# A minibinder for a carbonic anhydrase, trial by trial

The starting design is a 63-residue minibinder that lays one strand alongside a strand of its target, a carbonic anhydrase from a mine drainage metagenome. Every structure and outcome here is computed, and none rests on a measurement.

Target sequence: MIRNIANLIPPYAPDPAHHGTSAALEFAVRVLSVRHIAVLGHSGCGGVAALMNGAPPVAPDFVASWVKIAESAKHHARATHPDDPEAATRFCEFENVRVSLRNLATFPWIAKKAGHTVRGFHFDIGSGTLYQVLPDGPRLIGDEPIAE

Starting binder sequence: SRSHPNLIIAFPDFLRENRDLARRVTRRIVKFFLEVDGEVDEDEEVEVEIVEVPDGLVTVSYR

Structure prediction before any mutation:
Amino acid sequence: MIRNIANLIPPYAPDPAHHGTSAALEFAVRVLSVRHIAVLGHSGCGGVAALMNGAPPVAPDFVASWVKIAESAKHHARATHPDDPEAATRFCEFENVRVSLRNLATFPWIAKKAGHTVRGFHFDIGSGTLYQVLPDGPRLIGDEPIAE
Amino acid sequence: SRSHPNLIIAFPDFLRENRDLARRVTRRIVKFFLEVDGEVDEDEEVEVEIVEVPDGLVTVSYR
């Protein structure tokens, strides 16, 4: 099982470098013909914590470069909550979803005119609350918590 | 053949560690898409199957 660190989608960059996430997206969309794309962030994400606190110094080659995909989210979160690290981290959890939605829009075979629907979500594990991530703020989905 | 991916969920790393929770969250997301598209009503149930989890992506089949 392979997981994406910090749950990030990179921008469209069709070059000869190896792009595992972008290749998986292309296969799902163009080969498997999926029409609906959900970006799902969650509370307590270790990847968001790594973004906010810096990549481990022992992993400079790929981890540090990977989390830079959402550097703008980190700066926005800190600017919004300069004196509250926990609030900044939570803000960044939502903002990372917005970064991924923005980057998905750069893929020409996913773009809005290609007939695909792309939506962002955030799941708060502690409260069991699912949100849709919208430009004007999160919107609660469903009328009851989702619990284990 | 029997079920085709109709949705991709990007990057829910908790799905690998919280299977029952992941299924419930996925079902609500799928139902939300289908409700917005007018394919199901608020009271209809949707059955989901999580098919694969490559590179932080999850493909989902639903009925």

The binder's first strand forms backbone hydrogen bonds with target H36, A38 and L40. Its first helix lies near the target's N-terminus, while its second covers a hydrophobic patch that includes target F121, F123 and I146. Each trial makes replacements in the baseline, the best binder so far, and is compared with it.

## Trial 1

Q: Binder I8, in the first strand, touches target V34 and I37, while binder F14, in the first helix, meets target H42, F123 and I125. What do I8V and F14A do?

A: They come out ahead in the prediction and enter the baseline. V8 adds target A28, and strand pairing gains a hydrogen bond, though A14 makes little contact. Smaller side chains may let the strand settle better, but neither replacement is tested alone.

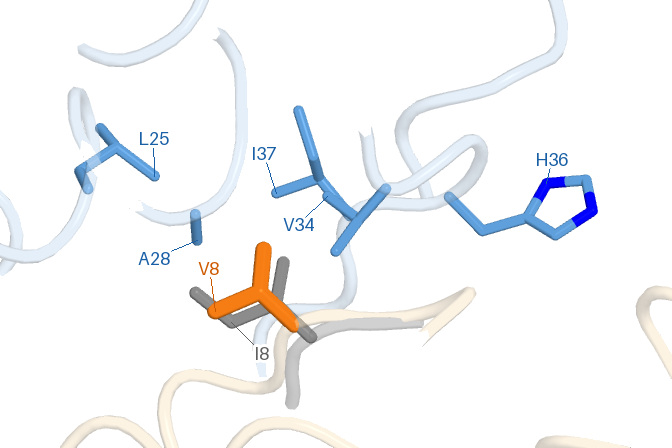
I8V is shown with the old side chain gray, the new one orange, and target residues including A28, V34 and I37 blue. Here and below, any dashes link polar atoms that lie close in one sampled model; only those that persist from model to model count as bonds in the text.

## Trial 2

Q: In the second helix, V25 rests on target F123 and I146, and R28 on target L130, I141 and I146. How do V25R and R28Q fare?

A: The pair comes out far behind in the prediction and is dropped. R25 keeps valine's partners, while Q28 loses target I141 and a hydrogen bond to target E144. Placing a charge against the hydrophobic patch is a plausible cost.

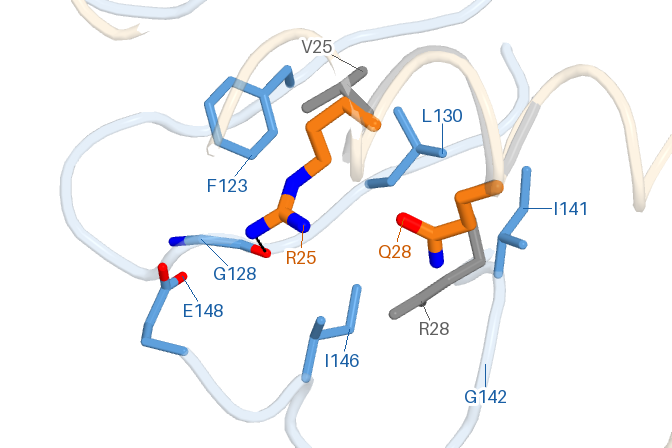
V25R and R28Q appear with target F123, L130, I141 and I146.

## Trial 3

Q: Second-helix I29 lies against target L40 and F121, and third-strand T59 grazes target A28 and L32. What follows from I29T and T59I?

A: This variant comes out far behind in the prediction, so the baseline stands. It cannot be placed reliably on the target, leaving its contacts unknown. Threonine may be too small and polar for the hydrophobic site at position 29.

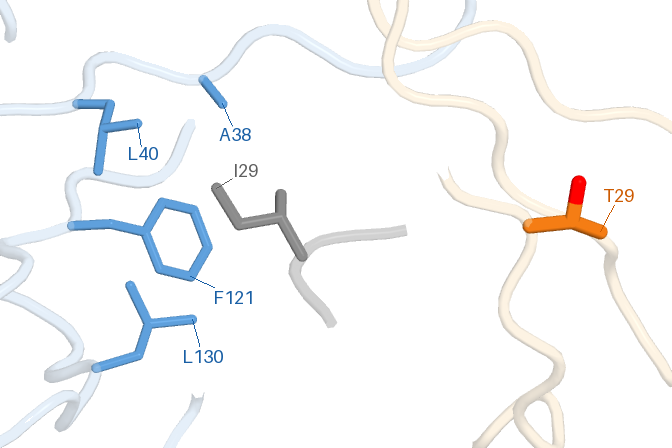
I29T is overlaid on the earlier design's pose beside target A38, L40, F121 and L130.

## Trial 4

Q: First-strand N6 pairs its backbone with target R35 and H36, and second-strand P54 brushes target A24. What about N6E and P54G?

A: In the prediction they come out ahead, and both are carried forward. Their contacts are unchanged, though binder V53 now reaches target A24. Glutamate may suit the positive charge of target R35, but the contacts offer no clear explanation.

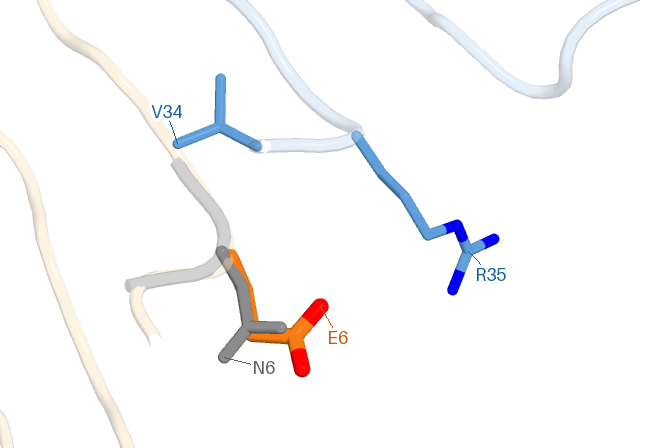
N6E is shown beside target V34 and R35.

## Trial 5

Q: Binder I9, in the first strand, touches target A38. In the first helix, R16 grazes target M1 and E17 forms a salt bridge with target R3. How do I9Y, R16Y and E17P compare?

A: They come out behind in the prediction and are discarded. Both tyrosines add contacts, but the salt bridge disappears, as does binder A10's backbone bond to target A38. Those losses may outweigh the extra packing.

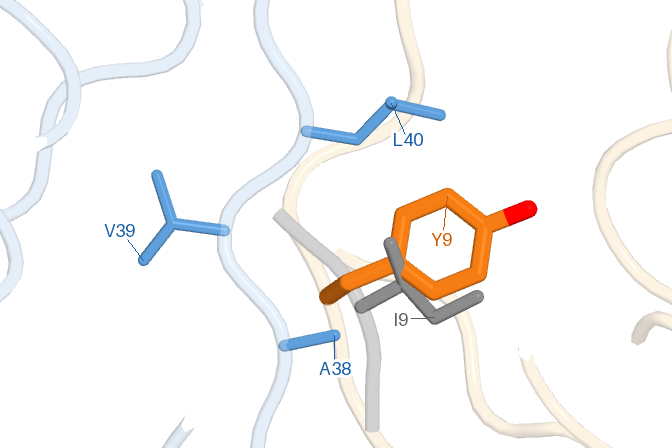
I9Y appears with target A38, V39 and L40.

## Trial 6

Q: First-strand A10 sits against target I9 and V39, and loop residue N18 hydrogen-bonds to target E148. What happens with A10V and N18S?

A: The result is about level with the baseline, which stays. V10 preserves the strand pairing and leans on target N7 instead of bonding to it, while S18 has no lasting contact. There seems to be room for valine.

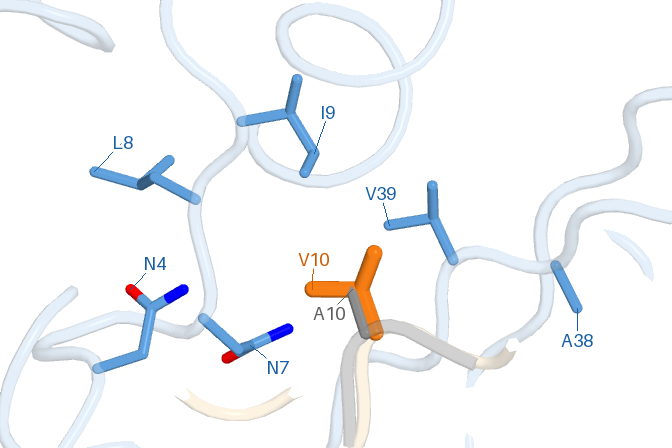
A10V is drawn near target N7, I9, A38 and V39.

## Trial 7

Q: In the binder's loops, H4 contacts target L32 and S33, and F11 covers target L40. Where do H4R and F11L leave the design?

A: It comes out roughly even in the prediction, and neither is kept. R4 loses steady contact and L11 only skims target N7 and L40. The old contacts may be dispensable, or offset by new ones from the first helix.

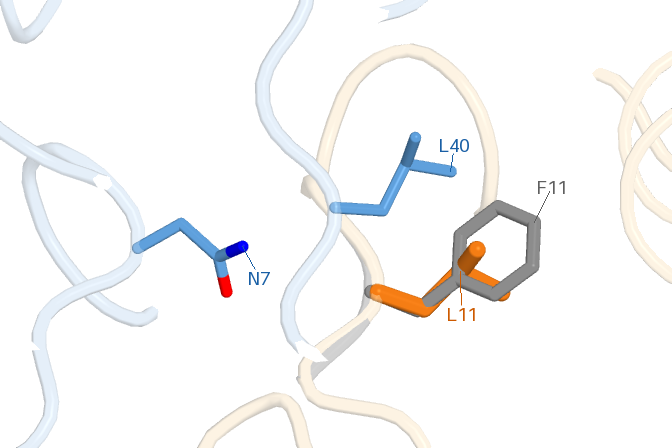
F11L is shown with target N7 and L40.

## Trial 8

Q: V8 pairs with target H36 and A38, and loop residue P12 nestles against target N7, L40, G41 and H42. What do V8M and P12A bring?

A: Together they come out behind in the prediction and are set aside. M8 trades valine's contacts for target L40, A12 retains only target H42, and binder E6 loses its backbone pairing. The longer methionine may push the strand out of position.

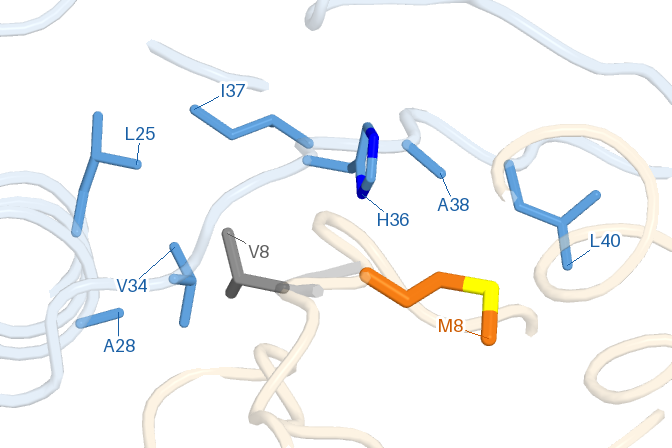
V8M appears among target A28, V34, I37 and L40.

## Trial 9

Q: Second-helix R24 and R28 both touch target I146 and hydrogen-bond to the backbone of the target's C-terminal tail. What is the effect of R24L and R28V?

A: The prediction is about the same, and the baseline holds. The hydrogen bonds vanish, but both new residues touch target I146, and V28 keeps target L130. Nonpolar contact may suffice here, which points toward V25R as the problem in trial 2.

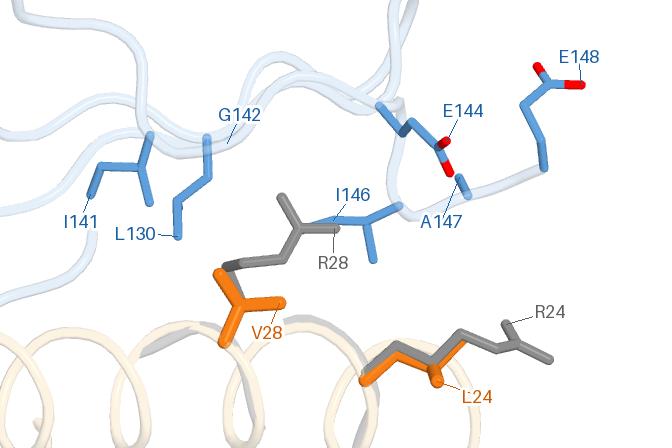
R24L and R28V are shown with target L130, I141, E144, I146 and A147.

## Trial 10

Q: Second-helix F33 fits among target H36, A38, R119 and F121, while third-strand L57 touches target A24 and L25. How do F33H and L57A perform?

A: They come out far behind in the prediction and are rejected. H33 hydrogen-bonds to target R119 but leaves target A38, and A57 makes no consistent contact. Reduced hydrophobic packing at either site could be responsible.

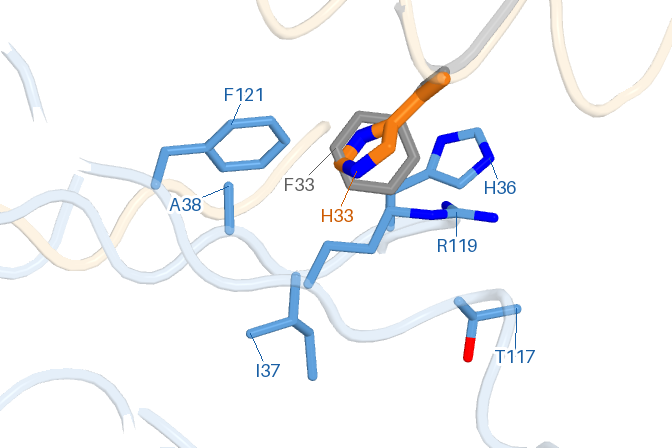
F33H is drawn with target H36, A38, R119 and F121.

## Trial 11

Q: Loop residue F11 lies on target L40, and helical V25 on target F123 and I146. What comes of F11W and V25N?

A: In the prediction this pair comes out far behind, leaving the baseline intact. W11 loses target L40, and N25 loses target I146. Taken with trial 2, this suggests that position 25 needs a nonpolar side chain, although tryptophan's bulk may also matter.

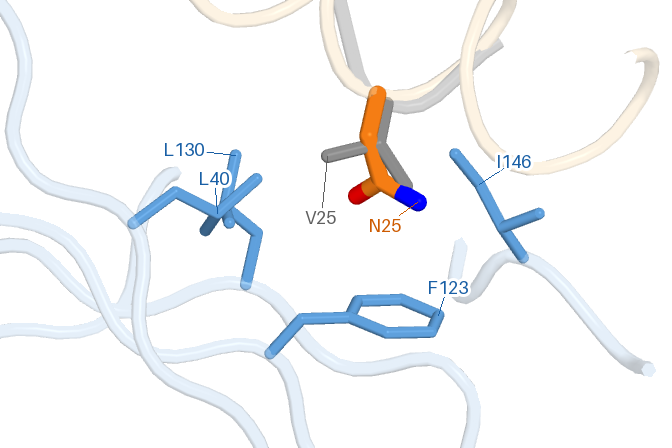
V25N appears beside target L40, F123, L130 and I146.

## Trial 12

Q: E17 forms its salt bridge with target R3, and loop residue D55 touches target G20 and T21. What do E17Q and D55L change?

A: The variant comes out about level and is not adopted. Q17 gives up the salt bridge, while L55 adds target I2 and retains a backbone hydrogen bond to target N4. The effects may cancel, or both may be small.

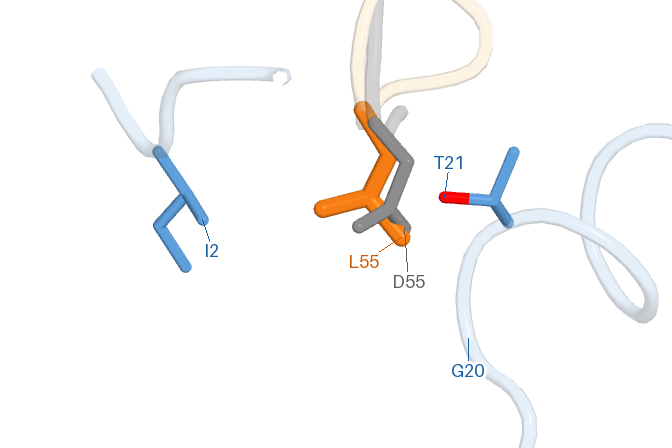
D55L is shown near target I2, G20 and T21.

## Trial 13

Q: First-helix D13 has a salt bridge with target R3, binder F33 reaches target A38, and binder T59 brushes target L32. How do D13K, F33Y and T59P fare?

A: The trio comes out far behind in the prediction and is dropped. K13 loses the salt bridge, P59 rests on target L32, and Y33 loses target A38, as histidine did. Charge repulsion, a poorly accommodated hydroxyl or proline in a strand could each contribute.

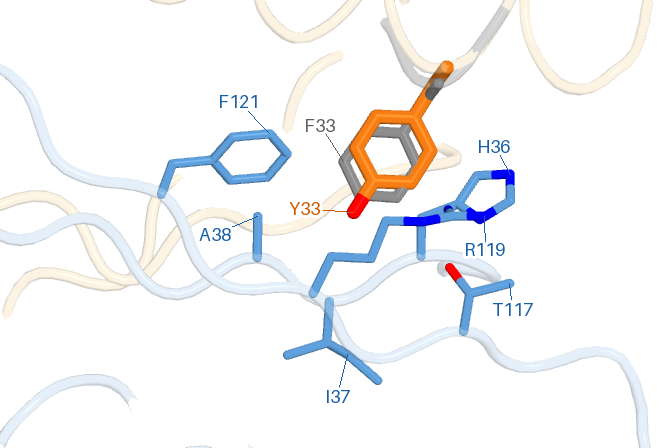
F33Y appears among target H36, A38, R119 and F121.

## Trial 14

Q: Loop residue H4 meets target L32 and S33, and second-strand E52 just reaches target M1. What about H4N and E52D?

A: They finish about even in the prediction, so the baseline remains. Neither new residue holds a contact with the target. As in trial 7, the histidine's contacts appear to count for little.

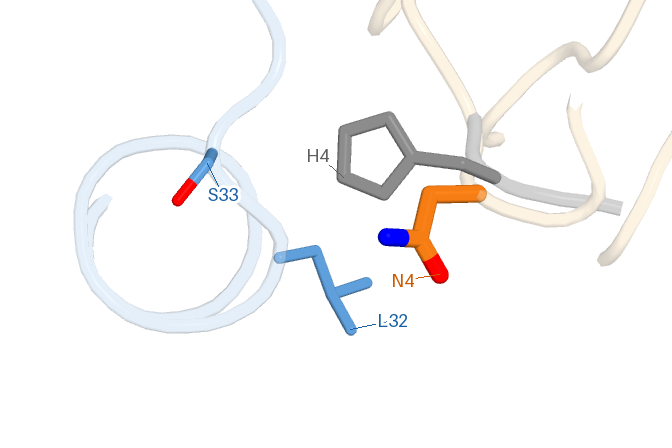
H4N is drawn beside target L32 and S33.

## Trial 15

Q: In the first helix, L15 contacts target L40, H42, F123 and I125, while R16 skims target M1. What results from L15G and R16Q?

A: The design comes out behind in the prediction, and neither replacement stays. Both positions lose steady contact, and binder V8 slips from target A28 and I37. Glycine probably leaves a hydrophobic surface uncovered and may loosen the helix.

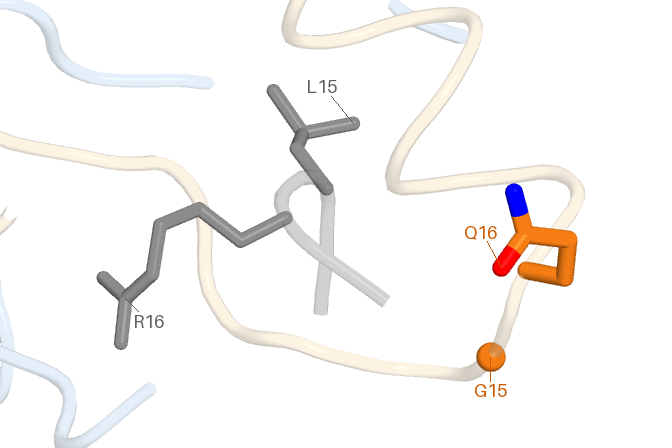
L15G and R16Q are shown with the old binder overlaid on the new pose.

## Trial 16

Q: On the second helix, R24 touches target I146 and E148, and V36 grazes target R119. Loop residue D55 lies against target G20 and T21. How do R24K, V36E and D55G compare?

A: They come out ahead in the prediction, and all join the baseline. K24 keeps target I146, E36 forms a salt bridge with target R119, and G55's backbone hydrogen-bonds to target N4 and T21. The new charge pair is a plausible cause, though it is not isolated.

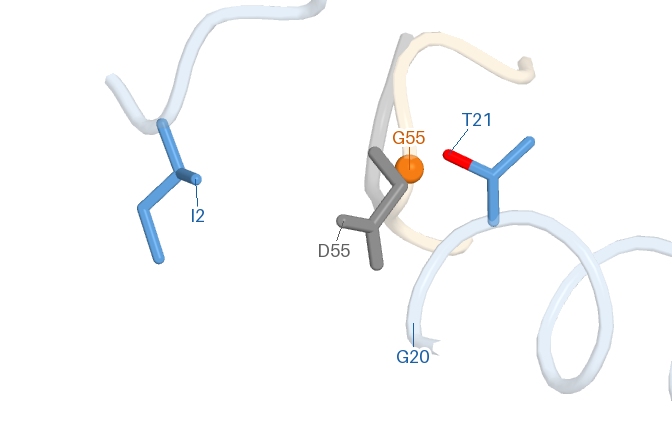
D55G appears with target I2, G20 and T21.

## Trial 17

Q: G55 bonds to target N4 and T21, and nearby L57 rests on target A24 and L25. What happens with G55D and L57F?

A: The prediction puts them about level, and the baseline is retained. D55 resumes its earlier contacts, and F57 adds target I9 and T21. Either glycine matters little here or the larger ring compensates for its loss.

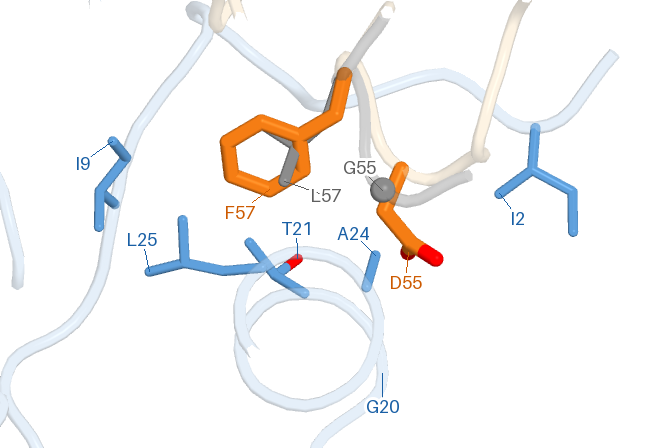
G55D and L57F are shown near target I9, G20, T21, A24 and L25.

## Trial 18

Q: In the first strand, L7 touches target H36 and I37, and A10 touches target I9 and V39. Where do L7R and A10I land?

A: They come out behind in the prediction and are not kept. I10 maintains the strand pairing, while R7 hydrogen-bonds to target H36 but sits close to target R35. Repulsion between the arginines is a likely cost, though isoleucine may also crowd a site that tolerates valine.

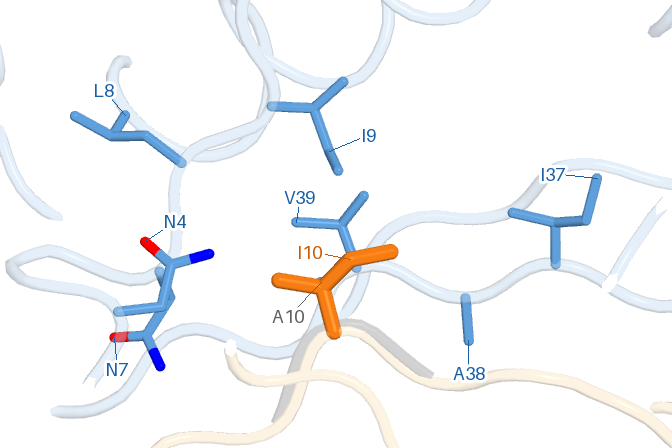
A10I is drawn with target N7, I9, A38 and V39.

## The resulting design

The best design is that of trial 16, carrying N6E, I8V, F14A, R24K, V36E, P54G and D55G. It comes out far ahead of the start in the prediction, with a confidently modelled interface.

Final binder sequence: SRSHPELVIAFPDALRENRDLARKVTRRIVKFFLEEDGEVDEDEEVEVEIVEVGGGLVTVSYR

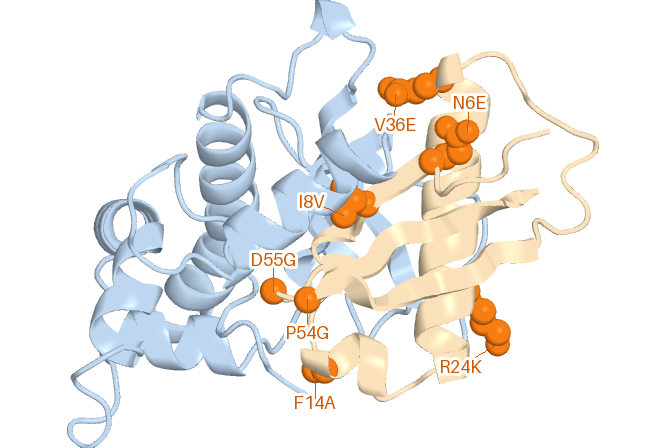
The whole final complex shows the target in pale blue and the binder in pale orange, with side chains that differ from the start as orange spheres.

## What this target wants

The predictions favor a binder strand, positions 6 to 10, paired with the backbone of target R35 to L40. Compact side chains suit it: valine at 8, and alanine or valine at 10. They also favor hydrophobic cover from binder L15, V25, I29, F32 and F33 across target A38, L40, F121, F123 and I146. Around this core, acidic binder residues E17, E36 and D37 meet target R3, R119 and R35, respectively. Binder positions 4, 24, 28 and 55 appear more permissive, and 57 accepts leucine or phenylalanine.

Because replacements come in groups, the cautions are inferences. The predictions favor avoiding polar side chains at binder positions 25, 29 and 33, very small ones at 15 and 57, positive charges beside target R3 or R35, and anything that disturbs the strand pairing.